Biochemist: The target is 6-carboxy-5,6,7,8-tetrahydropterin synthase from Clostridium: MNTYYKFKFYINGRHSVTFGTNKSNIHPHTWEVVLIMKTKLDEEVNFTIFEKKLEEYFSNYEGKYLNELDEFIDINPTMENMGKILCEDIKALVDDEVLILKKIEISENPMRTYIIETI

The starting nanobody, numbered sequentially, is: QVQLQESGGGLVQAGGSLRLSCAASGSSFSFYVMGWYRQAPGKEREFVATIKLYGRTHYADSVKGRFTISRDNAKNTVYLQMNSLKPEDTAVYYCAVSSSVPYRGQESYDYWGQGTQVTVSS

Predicted structure:
């Protein structure tokens, strides 16, 4: 039996994205971010501390116009590129002996979800 | 109360290397973002590189592949290894740190160093 924890977070922000010669207007989204994590056997997690750590991390993006952040200077701030950045950061953030990030899902509407499975 | 001390600048021939260091004192926590900026005479301060608390890096196109940013969180120190230096890399290099992701073009870093001169001769 394999067991996992699902954590769900929301980021409210704005962005503009470029595809070829077309740049979208600045528009808002609420991005839903779902994290699937596994614990080591017989390990107890202090979920309050862990959830606060993630909330502090996500606060870097909350209420922001993503295109103005220095990390998007050369990166089109698409949902997919956001998801890749979040995946890299959260893998490192939880790189202790207790939690392992297995999957991240990011969506900007209920019709489409971008999914990254860690290897 | 936070103070940033850069070191490692100097004069070097084109094609050479330098390693810059910047130690932050007066803080009991690690900064979320540490980075390097540079300013050549008569030019605006420009982005060089950043590194986030968890290791993610970002580089200006003009230095990508030649410069490497790293950090030692235990020492609250950020480094910039500069290889294959060119005369156009000549500038004062500034260390900057922030507790959150800074906005580009708004200079939202919490603290800045005094700068260290790097001069690349041909």
């Amino acid at each position: 039996m394999n067991t996992y924890y699902k954590f769900k977070f929301y980021i409210n922000g704005r962005h503009s994205v470029t595809f070829g010669t077309n740049k979208s207007n600045i528009h808002p989204h609420t991005w839903e971010v779902v994290l699937i994590m596994k614990t080591k056997l017989d390990e107890e997690v202090n979920f309050t501390i862990f959830e606060k750590k993630l909330e502090e991390y996500f606060s870097n993006y909350e209420g922001k116009y993503l295109n103005e952040l220095d990390e998007f200077i050369d990166i089109n701030p698409t949902m997919e590129n956001m998801g890749k950045i979040l995946c890299e950061d959260i893998k490192a953030l939880v790189d202790d002996e207790v939690l392992i990030l297995k999957k991240i899902e990011i969506s900007e509407n209920p019709m489409r979800t971008y999914i990254i499975e860690t290897i | 109360q936070v103070q940033l001390q850069e070191s490692g600048g100097g004069l070097v021939q084109a094609g050479g290397s330098l390693r810059l260091s910047c130690a932050a004192s007066g803080s009991s926590f690690s900064f979320y973002v540490m980075g390097w900026y540079r300013q050549a005479p008569g030019k605006e301060r420009e982005f060089v590189a950043t590194i986030k608390l968890y290791g993610r890096t970002h580089y200006a196109d003009s230095v990508k592949g030649r410069f490497t940013i790293s950090r030692d969180n235990a020492k609250n120190t950020v480094y910039l290894q500069m290889n294959s230096l060119k005369p156009e890399d000549t500038a004062v290099y500034y260390c900057a740190v922030s507790s959150s992701v800074p906005y580009r073009g708004q200079e939202s870093y919490d603290y800045w160093g005094q700068g260290t001169q790097v001069t690349v001769s041909s």

Structural biologist: All structures and binding effects here are computational predictions, with no experimental measurements.

Biochemist: The first trial mutates Y to W at position 54, H to Y at 58, R to M at 104 and Q to Y at 106. On the target, Y54 touches Y57, A92 and L93, H58 touches D74, and R104 contacts N67, E68 and I73; Q106 has no steady partner. Is the target held more firmly?

Structural biologist: No, far less firmly, by prediction. No reliable pose emerges, so I cannot single out a mutation.

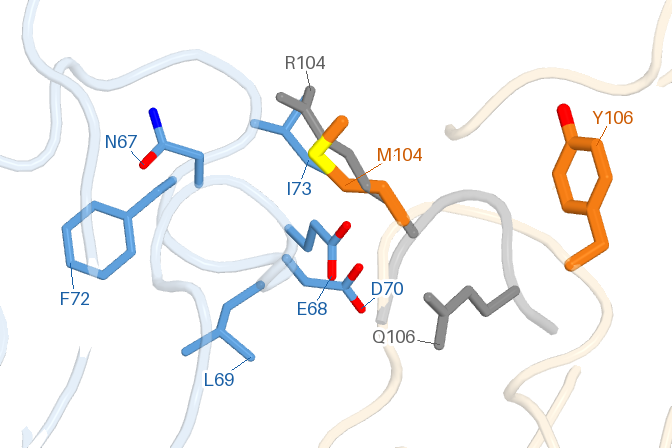
R to M at 104 and Q to Y at 106 near target N67, E68 and I73, with old side chains gray, new ones orange and target residues blue. The close-ups each come from a single predicted structure, whose polar contacts are dashed; only those that persist from model to model count as bonds in the text.

Biochemist: Next come Y to A at 32, T to Y at 50, H to E at 58 and R to Y at 104. Y32 lies against target Y57 and N60, while T50 grazes target D70. What happens to recognition?

Structural biologist: Predicted recognition suffers badly, and the placement is uncertain. Alanine removes an aromatic surface, and glutamate may repel target D74.

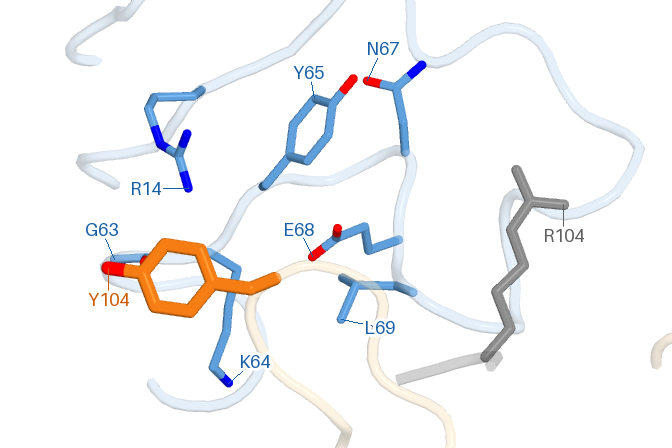
R to Y at 104, overlaid on the earlier pose, near target N67, E68 and L69.

Biochemist: Do H to N at 58 and P to N at 102 strengthen or weaken the complex? H58 touches target D74; P102 rests on target D70, with a hydrogen bond between their backbones.

Structural biologist: They weaken the modelled complex. N58 has no steady partner, and N102 keeps only the backbone bond. Binder V101 and R104 lose bonds to target N60 and N67, respectively, so proline may brace the CDR3 loop.

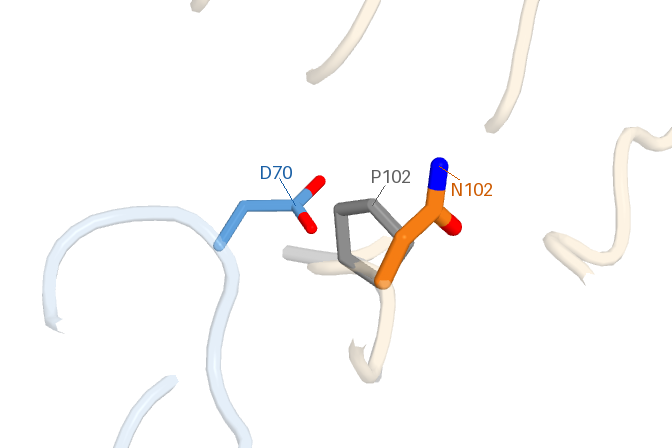
P to N at 102 beside target D70.

Biochemist: Suppose the running best acquires T to I at 50 and P to I at 102, both beside target D70. Which way would binding move?

Structural biologist: Downward, the prediction says, with no dependable pose. Greasy side chains may suit that carboxylate poorly.

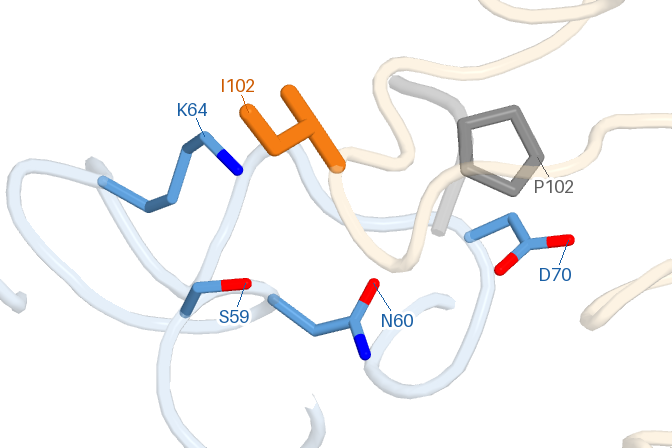
P to I at 102, overlaid on the earlier pose, near target N60, K64 and D70.

Biochemist: Now take K to N at 52, R to E at 56, P to N at 102 and R to F at 104. K52 skims target D70 and E71; R56 hydrogen-bonds to target Y61 and forms salt bridges with E71 and D89. Is the grip firmer?

Structural biologist: No, it is predicted to be much looser, and the pose is unresolved. Reversing the charge at 56 probably turns attraction into repulsion.

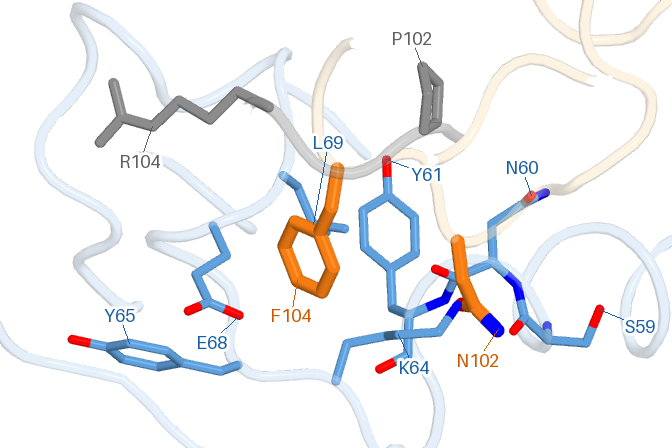
R to F at 104 and P to N at 102, overlaid on the earlier pose, near target K64, E68 and L69.

Biochemist: How is recognition affected by Y to M at 32, R to Y at 56, R to Y at 104 and Y to I at 109? Y109 only brushes target D70, whereas the others have established contacts.

Structural biologist: It suffers greatly in the prediction, leaving no trustworthy pose. Tyrosine cannot replace the salt bridges of R56, which may contribute.

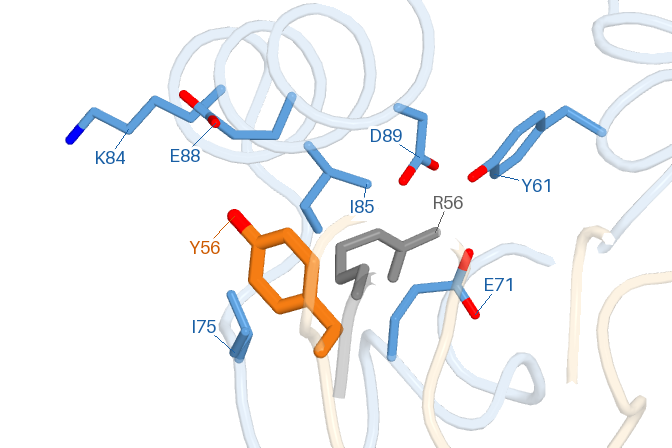
R to Y at 56 near target Y61, E71 and D89.

Biochemist: In CDR3, Y103 lies against target K64, E68 and L69, and R104 hydrogen-bonds to the backbone at target N67, E68 and I73. Do Y to R at 103 and R to I at 104 strengthen or weaken the complex?

Structural biologist: They strengthen it computationally, and this pair becomes the running best. R103 forms a salt bridge with target E68. I104 keeps the backbone bond to E68 and nestles against target L69, D70 and I73. Charge and nonpolar surface may both be better placed, though I cannot separate their effects.

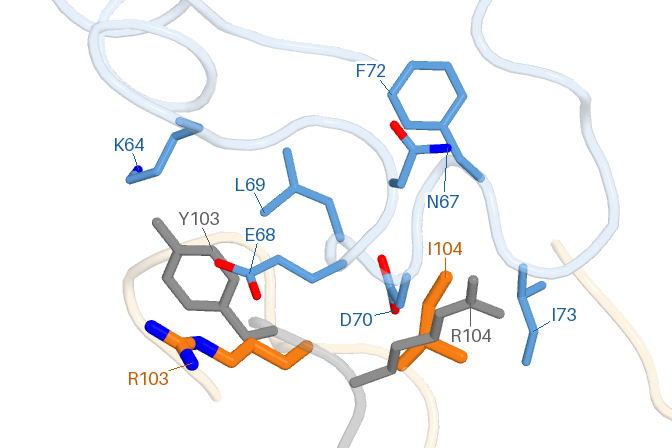
R to I at 104 and Y to R at 103 near target E68, L69 and I73.

Biochemist: Where would binding go with Y to D at 32 and P to S at 102? The old residues meet target Y57 and N60, and D70, respectively.

Structural biologist: Sharply downward, by prediction, without a credible pose. Losing the aromatic ring or loosening the loop could each matter.

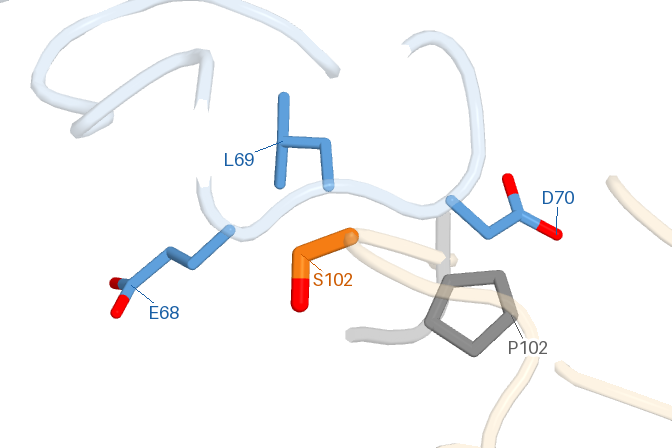
P to S at 102, overlaid on the earlier pose, near target L69 and D70.

Biochemist: Consider Y to F at 54, H to N at 58 and I to G at 104. Y54 covers target Y57, A92 and L93, H58 now just grazes target I73 and D74, and I104 sits against target E68 through D70 and I73. Is the hold firmer?

Structural biologist: No, the computed hold is far weaker and the pose unclear. Glycine removes side-chain packing and adds flexibility, so I cannot blame the missing tyrosine hydroxyl alone.

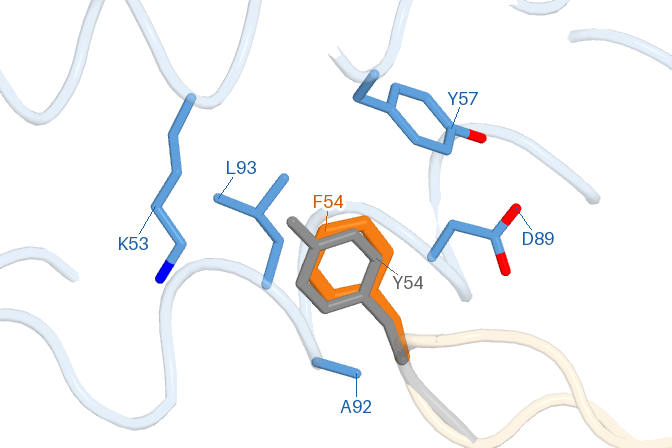
Y to F at 54, overlaid on the earlier pose, near target Y57, A92 and L93.

Biochemist: What do Y to L at 32 and P to N at 102 do to recognition, given the existing contacts with target Y57, N60 and D70?

Structural biologist: Predicted recognition falls steeply, with no settled pose. Leucine is hydrophobic but lacks a flat ring, and the proline's restraint is gone too.

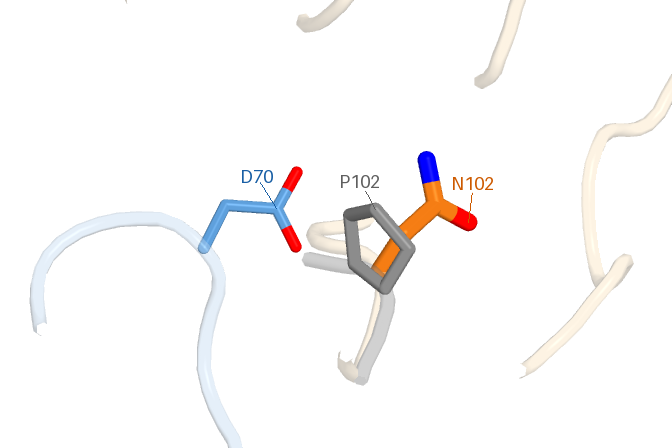
P to N at 102 next to target D70.

Biochemist: Another trial combines Y to I at 54, R to K at 56, P to L at 102 and R to P at 103. These residues meet the target around Y57, D89, D70 and E68, respectively. Is the complex stronger or weaker?

Structural biologist: Much weaker, as modelled, and no placement is convincing. Lysine preserves the charge at 56, but proline at 103 cannot form a salt bridge and may distort the loop.

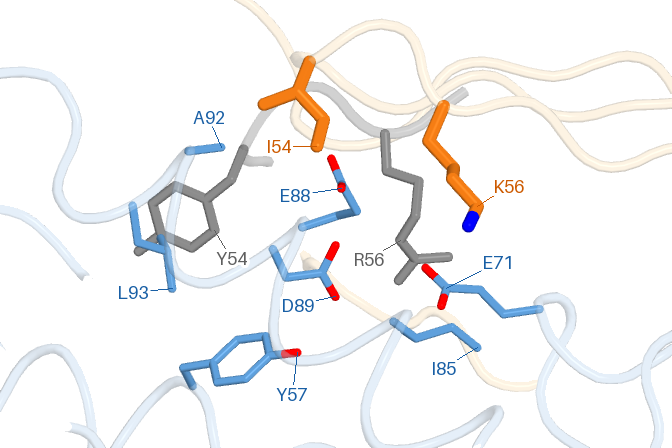
R to K at 56 and Y to I at 54 near target Y57, E71, D89 and L93.

Biochemist: Imagine H to R at 58, V to N at 101 and Q to E at 106. H58 is barely engaged, V101 touches target N60, L69 and E71, and Q106 has no steady partner. Which way does binding move?

Structural biologist: Strongly upward in the prediction, and all three are carried forward. R58 forms a salt bridge with target D70 and hydrogen-bonds to its backbone. N101 hydrogen-bonds to target E71 and the N60 backbone while still touching L69. E106 remains unengaged. Supplying donors to these acids probably helps, though no mutation is isolated.

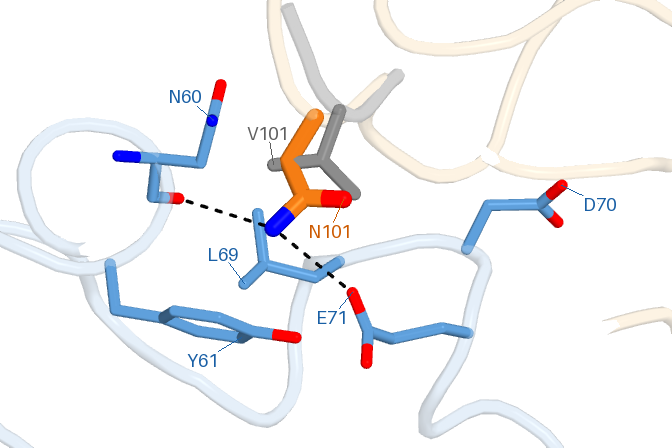
V to N at 101 near target N60, L69 and E71.

Biochemist: With Y32 against target Y57 and N60, and P102 backbone-bonded to target D70, do Y to F at 32 and P to N at 102 give a firmer hold?

Structural biologist: No, a far weaker one is predicted. F32 keeps the packing, but N102 loses the backbone bond, and binder R56 lets go of target Y61 and E71. Since every variant lacking the proline fares worse, I suspect loop shape.

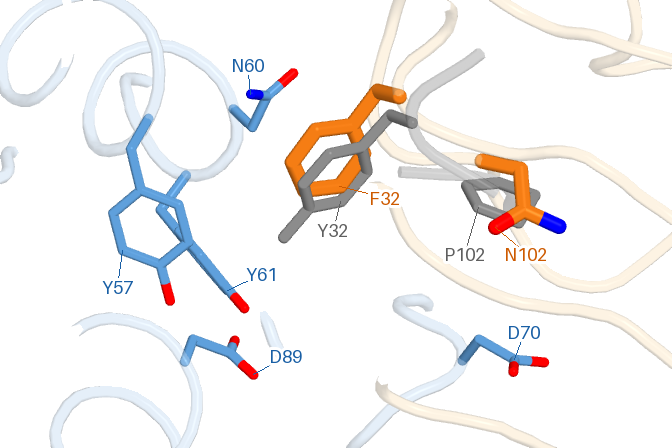
Y to F at 32 and P to N at 102 near target Y57, N60 and D70.

Biochemist: Y54 now touches target K53, Y57, A92 and L93, and R103 pairs with target E68. How do Y to W at 54 and R to K at 103 affect recognition?

Structural biologist: Modelled recognition suffers. K103 keeps the salt bridge, but W54 loses target A92, and binder Y32 loses target Y57. The larger ring may fit this helical surface less well.

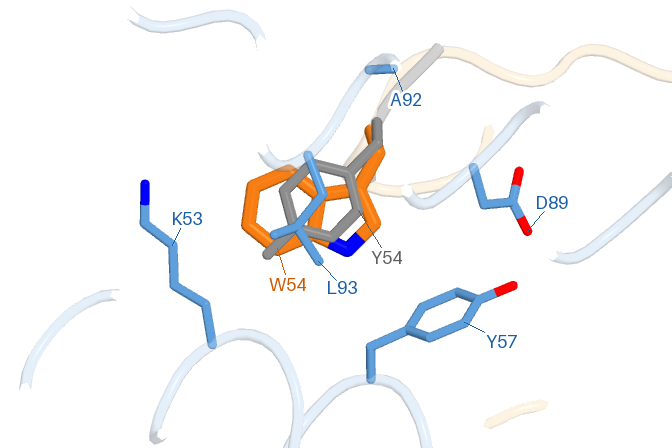
Y to W at 54 near target K53, Y57, A92 and L93.

Biochemist: Do K to R at 52, Y to S at 54 and S to V at 99 strengthen or weaken the complex? K52 forms a salt bridge with target E71, Y54 covers that helical surface, and S99 brushes target N60.

Structural biologist: They weaken it greatly in the prediction, and the pose shifts. R52 pairs with target E71 and D89, but S54 touches only target E88, V99 has no steady partner, and binder R56 loses E71. Extra charge pairing apparently cannot replace the aromatic anchor.

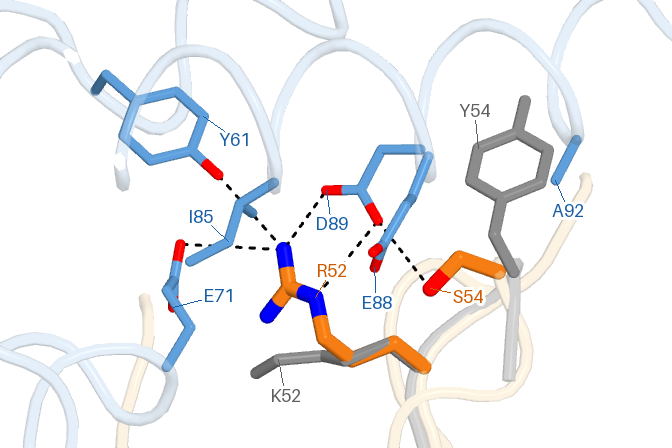
Y to S at 54 and K to R at 52 near target E71, E88 and D89, with the old binder overlaid on the new pose.

Biochemist: What if we take K to R at 52, Y to D at 54 and N to D at 101? K52 and N101 both engage target E71, and Y54 lies on target Y57.

Structural biologist: Expected binding drops steeply, and the pose is indeterminate. The aspartates probably clash electrostatically with this acidic surface.

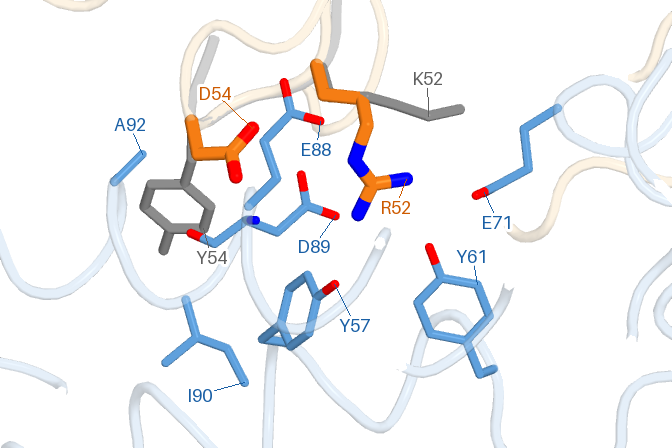
Y to D at 54 and K to R at 52, overlaid on the earlier pose, near target Y57, E71 and D89.

Biochemist: Next are V to L at 33, K to H at 52, S to K at 99 and S to G at 108. K52 pairs with target E71 and S99 grazes target N60; the others lack steady partners. Is the target held more firmly?

Structural biologist: Yes, by prediction, and all four join the running best. L33 reaches target D70, and H52 hydrogen-bonds to it while touching E71. Binder T50 also bonds to D70, and Y32 to target Y61. K99 and G108 contribute little direct contact. Enclosing D70 seems to outweigh losing the hydrogen bonds from binder R56 to Y61 and P102 to D70.

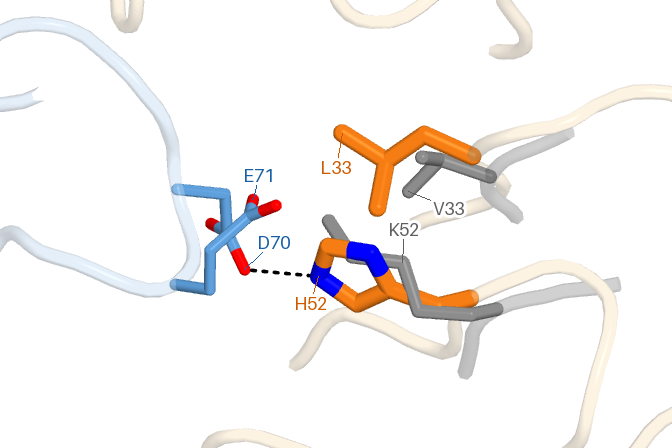
K to H at 52 and V to L at 33 beside target D70 and E71.

Biochemist: How do H to R at 52 and N to T at 101 affect recognition? H52 bonds to target D70, and N101 to target N60, K64 and E71.

Structural biologist: Predicted recognition suffers badly. R52 forms salt bridges with D70 and E71, but binder L33 and T50 lose D70, and T101 loses the bonds to K64 and E71. Close fit may matter more here than added charge.

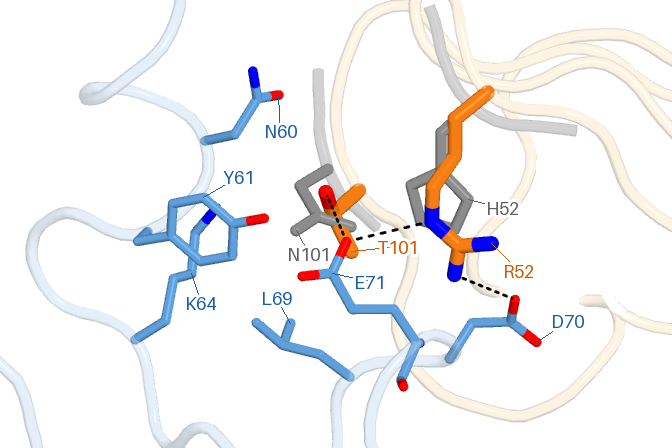
N to T at 101 and H to R at 52 near target N60, K64, D70 and E71.

Biochemist: Which design comes out best overall?

Structural biologist: The one combining L33, H52, R58, K99, N101, R103, I104, E106 and G108, predicted to bind far better than the start: QVQLQESGGGLVQAGGSLRLSCAASGSSFSFYLMGWYRQAPGKEREFVATIHLYGRTRYADSVKGRFTISRDNAKNTVYLQMNSLKPEDTAVYYCAVSKSNPRIGEEGYDYWGQGTQVTVSS

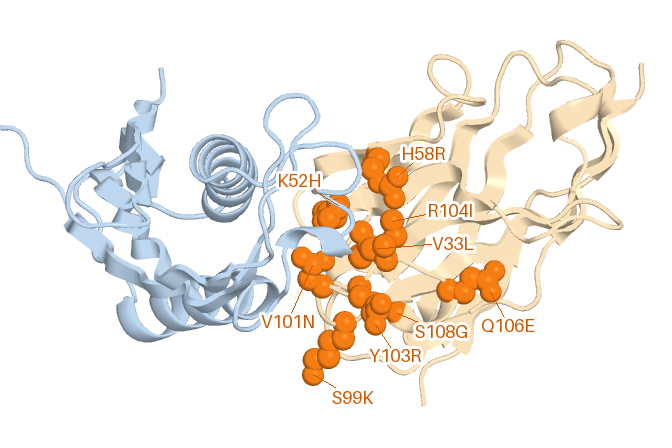
The final complex, with the target pale blue, the binder pale orange and side chains differing from the start as orange spheres.

Biochemist: What does this target want from a binder?

Structural biologist: The predictions favor donors and positive charges fitted around its acids: binder T50, H52 and R58 at target D70, with L33 packing alongside; R56 at target E71 and D89; N101 at E71; and R103 at target E68. They also favor tyrosines at binder 32 and 54 against the helices, proline at 102, and isoleucine at 104 beside target I73. These preferences come from combined mutations, so individual credit is uncertain. They argue against acids facing the target's acids, replacing the tyrosines or proline, and extra salt bridges gained at the expense of packing.